# Reshaping a minibinder against a PTS EIIA domain

The target is a PTS EIIA type-1 domain-containing protein from Bacillota.

Target sequence: MKLMSVVDGKKKYLEEVNDEAFSQKMMGDGIAVVPSVGKVYAPASGRVSMLFPTYHAIGLILTDGVEVLIHIGIDTVEMDGEGFKSYVHVGDVVEEGTLLIEFDVEKIKNAGYETDVMVIITQLSQYSLIHKTEADELTIQDVILDIQ

Starting minibinder: QKSPKEELFELMKNLFKKLMNGEEVDPEEYFKEHEDKLENLPKMPKEEREEFFEVFGDFFKEVGKEKNLTLEEFIEEVRKNEEVKMIILKFFT

Here is the predicted structure of the unmutated complex.
């Protein structure tokens, strides 16, 4: 299954994220994107399975059963939802490219947090192969992950 | 200054080392004895704080049954435990 980027920006290897929960793959494997625009889109068609009350993290179950976590920023749970807005609810069916969350990039930076957007496949043991994009510059039109 | 997540991971790594060194430590009591070092723990609803101690206590009891885990194998055990992951994601990231 192919996943599009969730945000326009610059690719960052997950291992380079300044957060051990992600860089040590405790939450699963994937990539990060340093956003140029504060709009998060669905990487593929699926259903919203989880949405934190602070809107800084959202979980999807994709149509083929792949479970993906999208986490906006580092330690951004501490912002208590300031600067985040959701366009969806748990249980909503979404298509690839559906706007999910809008966030204020400058507000996150001004609060002292990094803006990295992590795109994580949470069930590693169920997949034999995850191909990650080689591209450095990404738009939501670009494939970032190919899961076999 | 350490973030709440860094404080938690430091406690987890310290407990892991104690268990691998063969120390007889009750993991649930370990976290309770160090709860004042976890800034975010008092912010949690009471029921979720109790769940934290139970979940992390049970997780480390299982880890302590193995005597030869590497750090990478320990991280894999975290990755397999949905309850531990959800608490970390929900309250510390």
């Amino acid at each position: 299954m192919k996943l599009m980027s969730v945000v326009d920006g610059k690719k960052k290897y997950l291992e380079e994220v300044n957060d051990e929960a992600f860089s040590q793959k405790m939450m699963g494997d994937g990539i990060a994107v340093v956003p140029s625009v504060g709009k998060v889109y669905a990487p593929a068609s699926g259903r919203v399975s989880m949405l934190f009350p602070t809107y800084h993290a959202i979980g999807l179950i994709l149509t083929d059963g792949v479970e993906v976590l999208i986490h906006i920023g580092i330690d951004t749970v501490e912002m208590d939802g300031e600067g985040f807005k959701s366009y969806v609810h748990v249980g909503d069916v979404v298509e690839e490219g559906t706007l999910l969350i809008e966030f204020d990039v400058e507000k996150i930076k001004n609060a002292g947090y990094e803006t990295d957007v992590m795109v994580i496949i949470t069930q590693l043991s169920q997949y034999s192969l995850i191909h990650k994009t080689e591209a450095d510059e990404l738009t939501i039109q670009d494939v970032i992950l190919d899961i076999q | 200054q350490k973030s709440p997540k860094e404080e938690l991971f430091e406690l987890m790594k310290n407990l892991f080392k104690k268990l691998m060194n063969g120390e007889e430590v009750d993991p649930e009591e370990y976290f309770k004895e160090h709860e004042d070092k976890l800034e975010n723990l008092p912010k949690m609803p009471k029921e979720e704080r109790e769940e934290f101690f139970e979940v992390f206590g049970d997780f480390f009891k299982e880890v302590g049954k193995e005597k030869n885990l590497t750090l990478e194998e320990f991280i894999e055990e975290v990755r397999k435990n949905e309850e531990v992951k959800m608490i970390i994601l929900k309250f510390f990231t």

All structures and binding effects here are computed predictions, and it would take experiments to confirm them.

## 1. N40T+T93N

The starting binder is our template, the best design so far. Its Asn40 hydrogen-bonds to target Glu78, while its Thr93 hydrogen-bonds to target His71 and the backbone of Asp75 and Thr76. Is N40T+T93N something I'd regret ordering?

Result: Not really; predicted binding is about the same, and the template stays. Thr40 has no stable partner, and Asn93 keeps only a backbone hydrogen bond to target His71. The lost polar contacts seem dispensable.

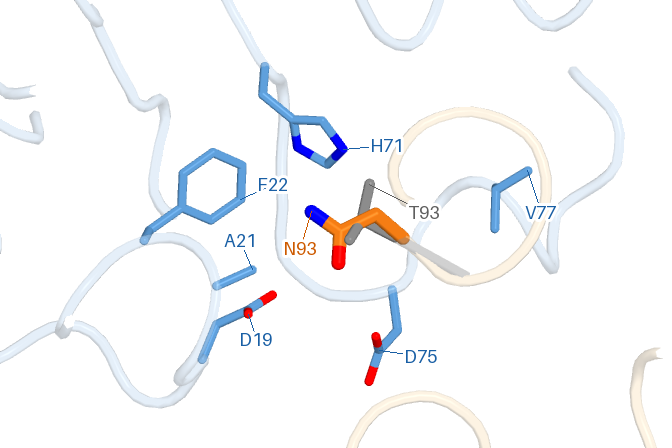
T93N near target Phe22, His71 and Asp75, with the old side chain in gray, the new one in orange and target residues in blue. The close-ups each come from a single predicted structure, whose polar contacts are dashed; only those that persist from model to model count as bonds in the text.

## 2. K5N+L89N+T93Y

Binder Lys5 forms salt bridges with target Asp19 and Asp75. Leu89, in helix 5, nestles against target Phe22, Met27, Phe52 and Leu69, and the terminal Thr93 meets target His71. Before I order K5N+L89N+T93Y, is it expected to hurt binding?

Result: Yes, predicted binding suffers badly. The binder cannot be placed reliably, so its new contacts are unknown. A polar asparagine facing a greasy patch is a plausible cause, though the other replacements may contribute.

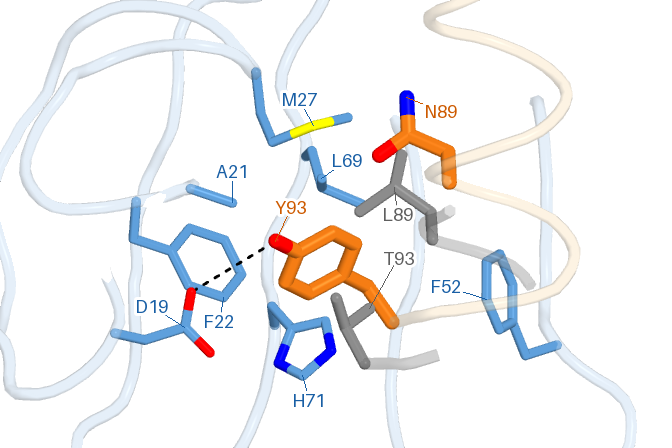
T93Y and L89N beside target Phe22, Met27, Phe52, Leu69 and His71.

## 3. R79K+L89F

Arg79, in binder helix 4, hydrogen-bonds to the backbone of target Gln24 and Lys25, while binder Leu89 covers the hydrophobic patch. Is the R79K+L89F variant predicted to hold the target more tightly?

Result: Seemingly not; its modelled grip loosens, and no dependable bound structure emerges. Both replacements keep their broad chemical class, but lysine offers fewer hydrogen bonds and phenylalanine needs more room. Either could matter.

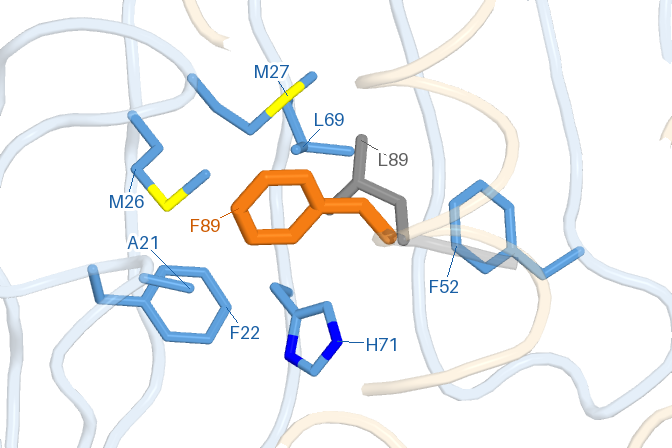
L89F with target Phe22, Met27, Phe52 and Leu69.

## 4. K13Y+K85S+I88L

Binder Lys13 pairs with target Glu20. In helix 5, Lys85 and Ile88 both lean on target Met27, and Lys85 also hydrogen-bonds to the backbone of target Thr122. Would I regret ordering K13Y+K85S+I88L?

Result: Probably; computed binding gets much worse. The binder's position is uncertain, but removing two positive charges and shortening a side chain beside target Met27 may weaken separate parts of the interface at once.

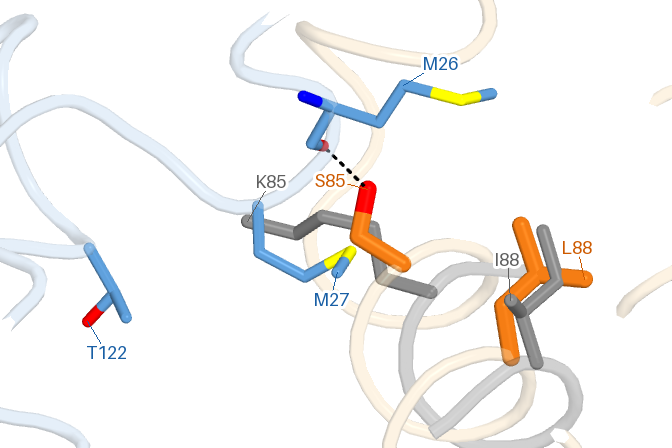
K85S and I88L near target Met26, Met27 and Thr122.

## 5. F9K+L89W

Phe9, in binder helix 1, lies across target Glu20, Ala21 and Met26, and binder Leu89 sits by target Phe52 and Leu69. Before F9K+L89W goes on the order sheet, is it predicted to harm binding?

Result: Yes, the predicted loss is large, with no trustworthy complex to inspect. Lysine puts a charge where a ring used to rest, and tryptophan may be too bulky for the leucine's place.

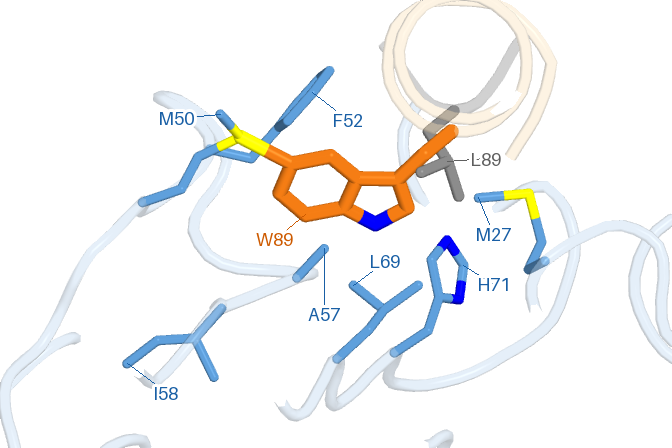
L89W among target Met27, Met50, Phe52 and Leu69.

## 6. K5L+F9M+F92D

Binder Lys5 and Phe9 engage the target loop and helix around Asp19 and Ala21, whereas binder Phe92 only grazes target Asp75 and Val77. Should we expect K5L+F9M+F92D to hold on more tightly?

Result: Seemingly not; its predicted grip is far weaker, and its placement is unresolved. Losing a positive charge and adding a negative one near target aspartates could be costly, as could losing the ring of binder Phe9.

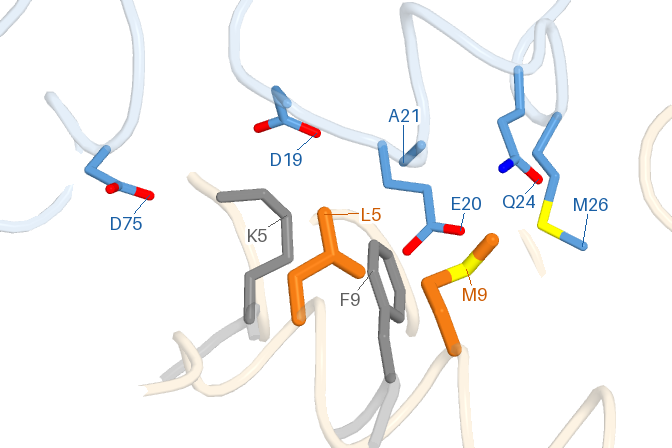
F9M and K5L facing target Asp19, Glu20, Ala21, Met26 and Asp75.

## 7. I88F+F92Y

In binder helix 5, Ile88 rests on target Met27, and Phe92 skims target Asp75 and Val77. Is I88F+F92Y an order I'd regret?

Result: Not really; computed binding hardly moves, so the starting design remains the template. Phe88 still meets target Met27, and Tyr92 stays at the fringe. These positions appear to have room for larger side chains.

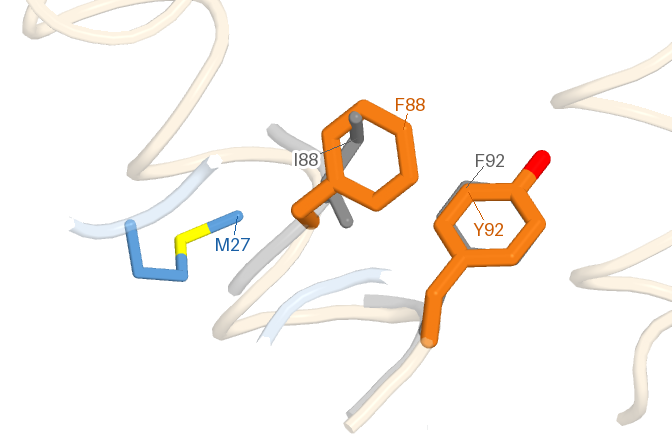
I88F and F92Y shown with target Met27.

## 8. R79Q+T93L

Besides its hydrogen bonds, binder Arg79 lies along target Lys25, Met26 and Leu124. Binder Thr93 makes mostly polar contacts with target His71, Asp75 and Thr76. Before I order R79Q+T93L, is binding expected to suffer?

Result: No, predicted binding improves greatly, and this becomes the template. Leu93 settles against target Ala21, Phe22 and Met27, while its backbone hydrogen-bonds to target His56 and His71. Gln79 keeps the bond to target Lys25's backbone and the contact with Met26. Binder Asn40, Ile88 and Leu89 let go of target Glu78, Met27 and Phe22, respectively.

Leucine probably covers this nonpolar surface better than threonine can, although neither replacement is tested alone.

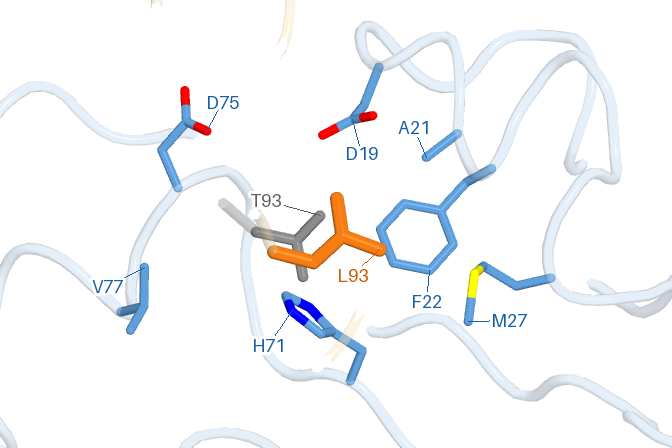
T93L beside target Ala21, Phe22, Met27 and His71.

## 9. Q1G+K80N

In the new template, neither the terminal Gln1 nor Lys80 in helix 4 has a lasting target contact. Does Q1G+K80N tighten the predicted hold?

Result: Seemingly not; the modelled grip stays similar, and the template is unchanged. Asn80 just brushes target Ser125, and Gly1 finds no partner. Binder Leu93 loses its bond to target His56, apparently at little cost.

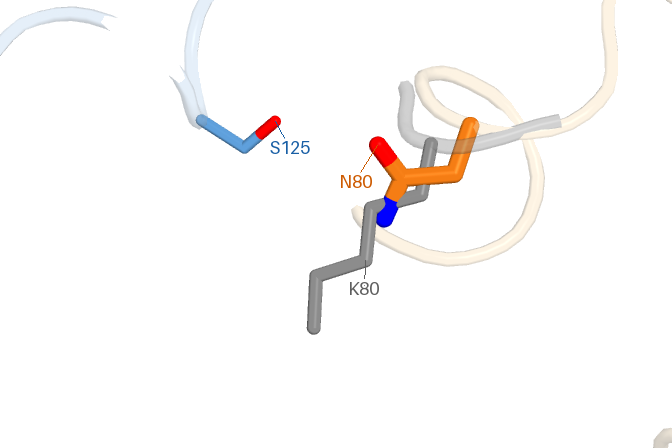
K80N next to target Ser125.

## 10. F9V+K17E+K67P

Binder Phe9 covers target Glu20, Ala21 and Met26, while Lys17 in helix 1 and Lys67 in a binder loop make no regular contact. Would I be sorry to order F9V+K17E+K67P?

Result: Probably; predicted binding gets worse. None of the new residues holds on to the target, and binder Lys5 no longer rests against target Asp19. Valine is likely too short to stand in for the ring, though the other replacements could act indirectly.

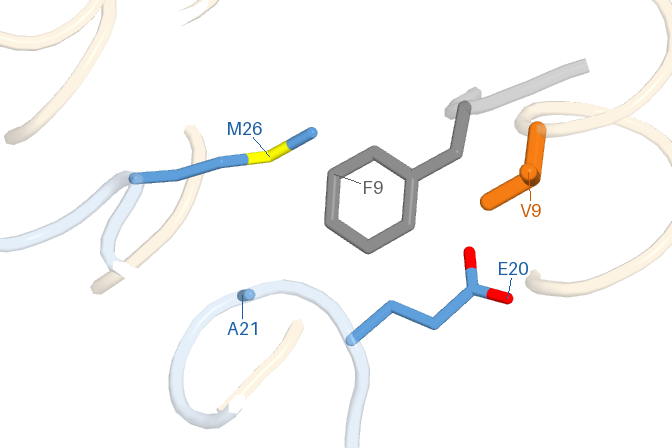
F9V opposite target Glu20, Ala21 and Met26.

## 11. K13R+F74Y+K80N

Binder Lys13 paired with target Glu20 at the start but has no stable partner in this template. Nor do Phe74 and Lys80 in helix 4. Before K13R+F74Y+K80N goes on the order sheet, does it hurt predicted binding?

Result: No, it is predicted to help, and all three replacements join the template. Arg13 forms a salt bridge with target Glu20, Tyr74 makes no consistent contact, and Asn80 grazes target Ser125. The bond to target His56 again disappears.

Arginine's longer reach is an appealing explanation, since design 9 also carries K80N and changes little. An indirect contribution from Tyr74 remains possible.

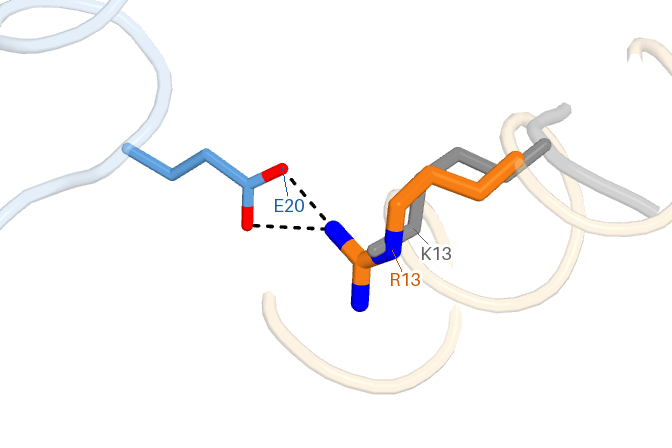
K13R with target Glu20.

## 12. F9V+K46P+E54K

Binder Phe9 still spans target Glu20, Ala21 and Met26, while Lys46 and Glu54 in binder helix 3 have no fixed target partners. Is F9V+K46P+E54K expected to grip more tightly?

Result: Seemingly not; its computed hold loosens. Val9 reaches only target Glu20, and target Met26 gains binder Met12 as a neighbour but loses binder Ile75. Proline may disturb helix 3, yet two setbacks sharing F9V point toward the missing ring.

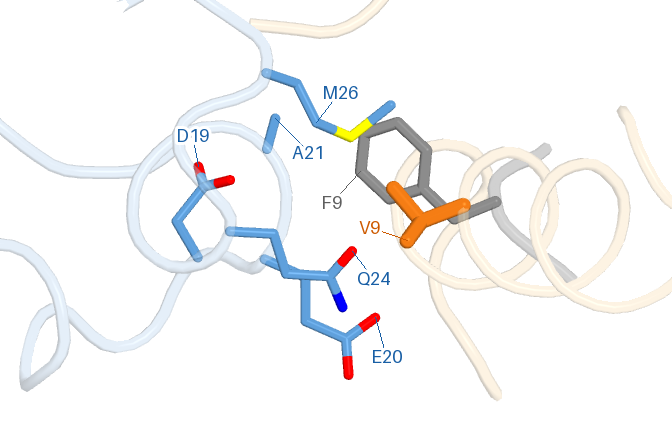
F9V near target Asp19, Glu20, Ala21, Gln24 and Met26.

## 13. F9K+M12W+K85V

Binder Phe9 presses on target Met26, which binder Met12 only skims. Binder Lys85 contacts target Met27 and Thr122. Is F9K+M12W+K85V something I'd regret ordering?

Result: Probably; predicted binding falls sharply despite several new contacts. Lys9 pairs with target Asp75, Trp12 covers target Ala21 and Met26, and binder Arg13 gains salt bridges to target Asp19 and Asp75. However, binder Lys5 loses those same partners, and Val85 keeps target Met27 but drops the Thr122 bond.

Helix 1 seems to shift into a less favorable arrangement, a reminder that new contacts need not repay lost ones.

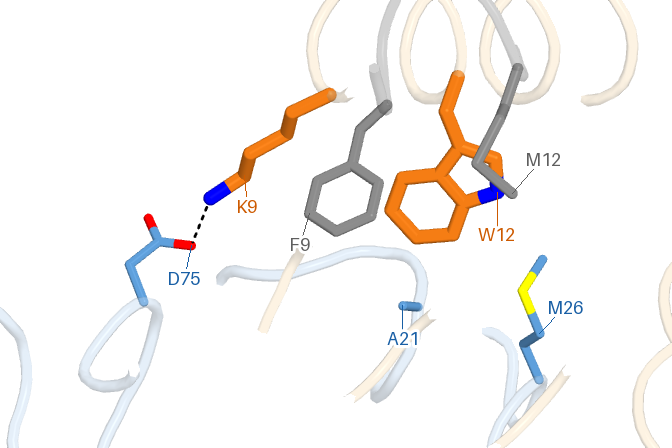
F9K and M12W near target Ala21, Met26 and Asp75, with the old binder laid onto the new pose.

## 14. F9R+L89P

Binder Phe9 sits over target Ala21 and Met26, and this template's Leu89 meets target Met50, Phe52 and Leu69. Before I order F9R+L89P, should I expect weaker binding?

Result: Yes, much weaker in the prediction, which yields no reliable binding arrangement. Proline lacks the backbone hydrogen that helps hold a helix together, and arginine brings charge to a largely nonpolar contact, so both sites may be disrupted.

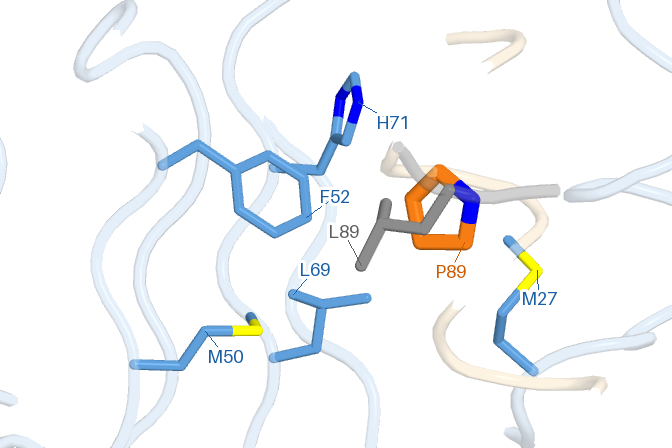
L89P facing target Met27, Met50, Phe52, Leu69 and His71.

## 15. Q79I+L89V+F92H

Binder Gln79 hydrogen-bonds to the backbone of target Lys25. In helix 5, Leu89 occupies the hydrophobic patch, and Phe92 now has no persistent contact. Does Q79I+L89V+F92H have a tighter predicted hold?

Result: Seemingly not; its modelled grip loosens drastically, and the contacts cannot be read with confidence. Isoleucine's side chain cannot hydrogen-bond, and valine is shorter than leucine and less suited to helices, so several losses may add up.

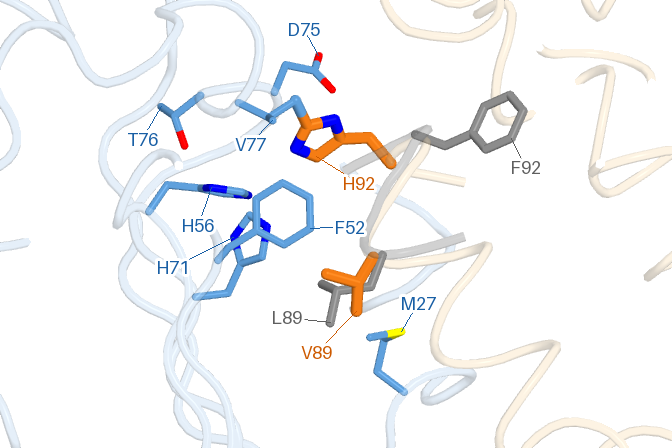
L89V and F92H with target Met27, Phe52, His71, Asp75 and Val77.

## 16. E82Q+K85Y+L89F

Along binder helix 5, Glu82 brushes target Thr122 and Gln123, Lys85 meets target Met27 and Thr122, and Leu89 rests on target Met50, Phe52 and Leu69. Would I regret ordering E82Q+K85Y+L89F?

Result: Probably; computed binding declines, and the template stays. Gln82 loses touch, while Tyr85 lies against target Met27 and Thr122 and hydrogen-bonds to Met27's backbone. Phe89 keeps leucine's partners and adds target Ala57, but binder Val78 and Met86 lose target Met26 and Met50, respectively. The larger rings may fit at their neighbours' expense.

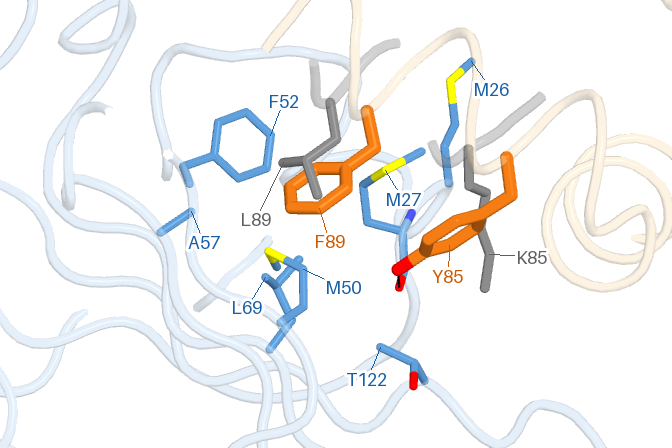
L89F and K85Y among target Met27, Met50, Phe52, Ala57, Leu69 and Thr122.

## What this target wants from a binder

The best is design 11, which carries K13R+F74Y+R79Q+K80N+T93L. It is predicted to bind far better than the start, with a confidently modelled interface.

Final sequence: QKSPKEELFELMRNLFKKLMNGEEVDPEEYFKEHEDKLENLPKMPKEEREEFFEVFGDFFKEVGKEKNLTLEEYIEEVQNNEEVKMIILKFFL

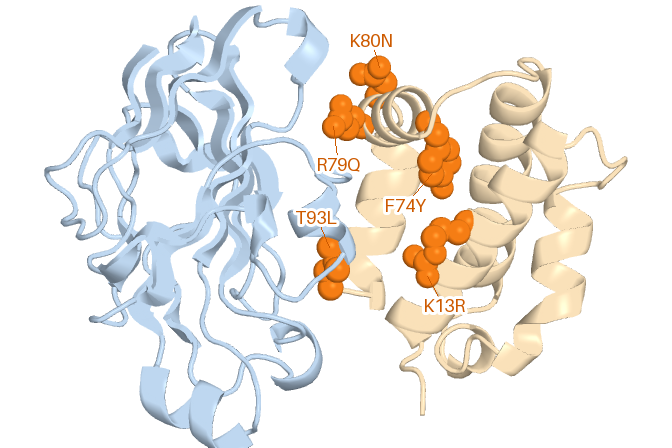
The final complex, with the target in pale blue, the binder in pale orange and side chains that differ from the start as orange spheres.

The predictions favor well-sized hydrophobic side chains at three binder positions: phenylalanine at 9 over target Ala21 and Met26, leucine at 89 against target Met50, Phe52 and Leu69, and leucine at 93 against target Ala21, Phe22 and Met27. Binder Ile75 and Val78 add cover for target Met26, as binder Met86 does for target Met50 and Phe52.

Around that core, they favor positive charges on binder helix 1, with Lys5 facing target Asp19 and Asp75 and Arg13 facing target Glu20. Binder Gln79 and Lys85 supply hydrogen bonds to the target backbone at Lys25 and Thr122.

The predictions argue against shrinking or charging binder position 9, and against making position 89 polar, bulkier, shorter or proline. Every design that replaces either residue fares worse, whereas binder positions 1, 40, 80, 88 and 92 each tolerate at least one change. Because all replacements come in combinations, these preferences for individual positions remain inferences.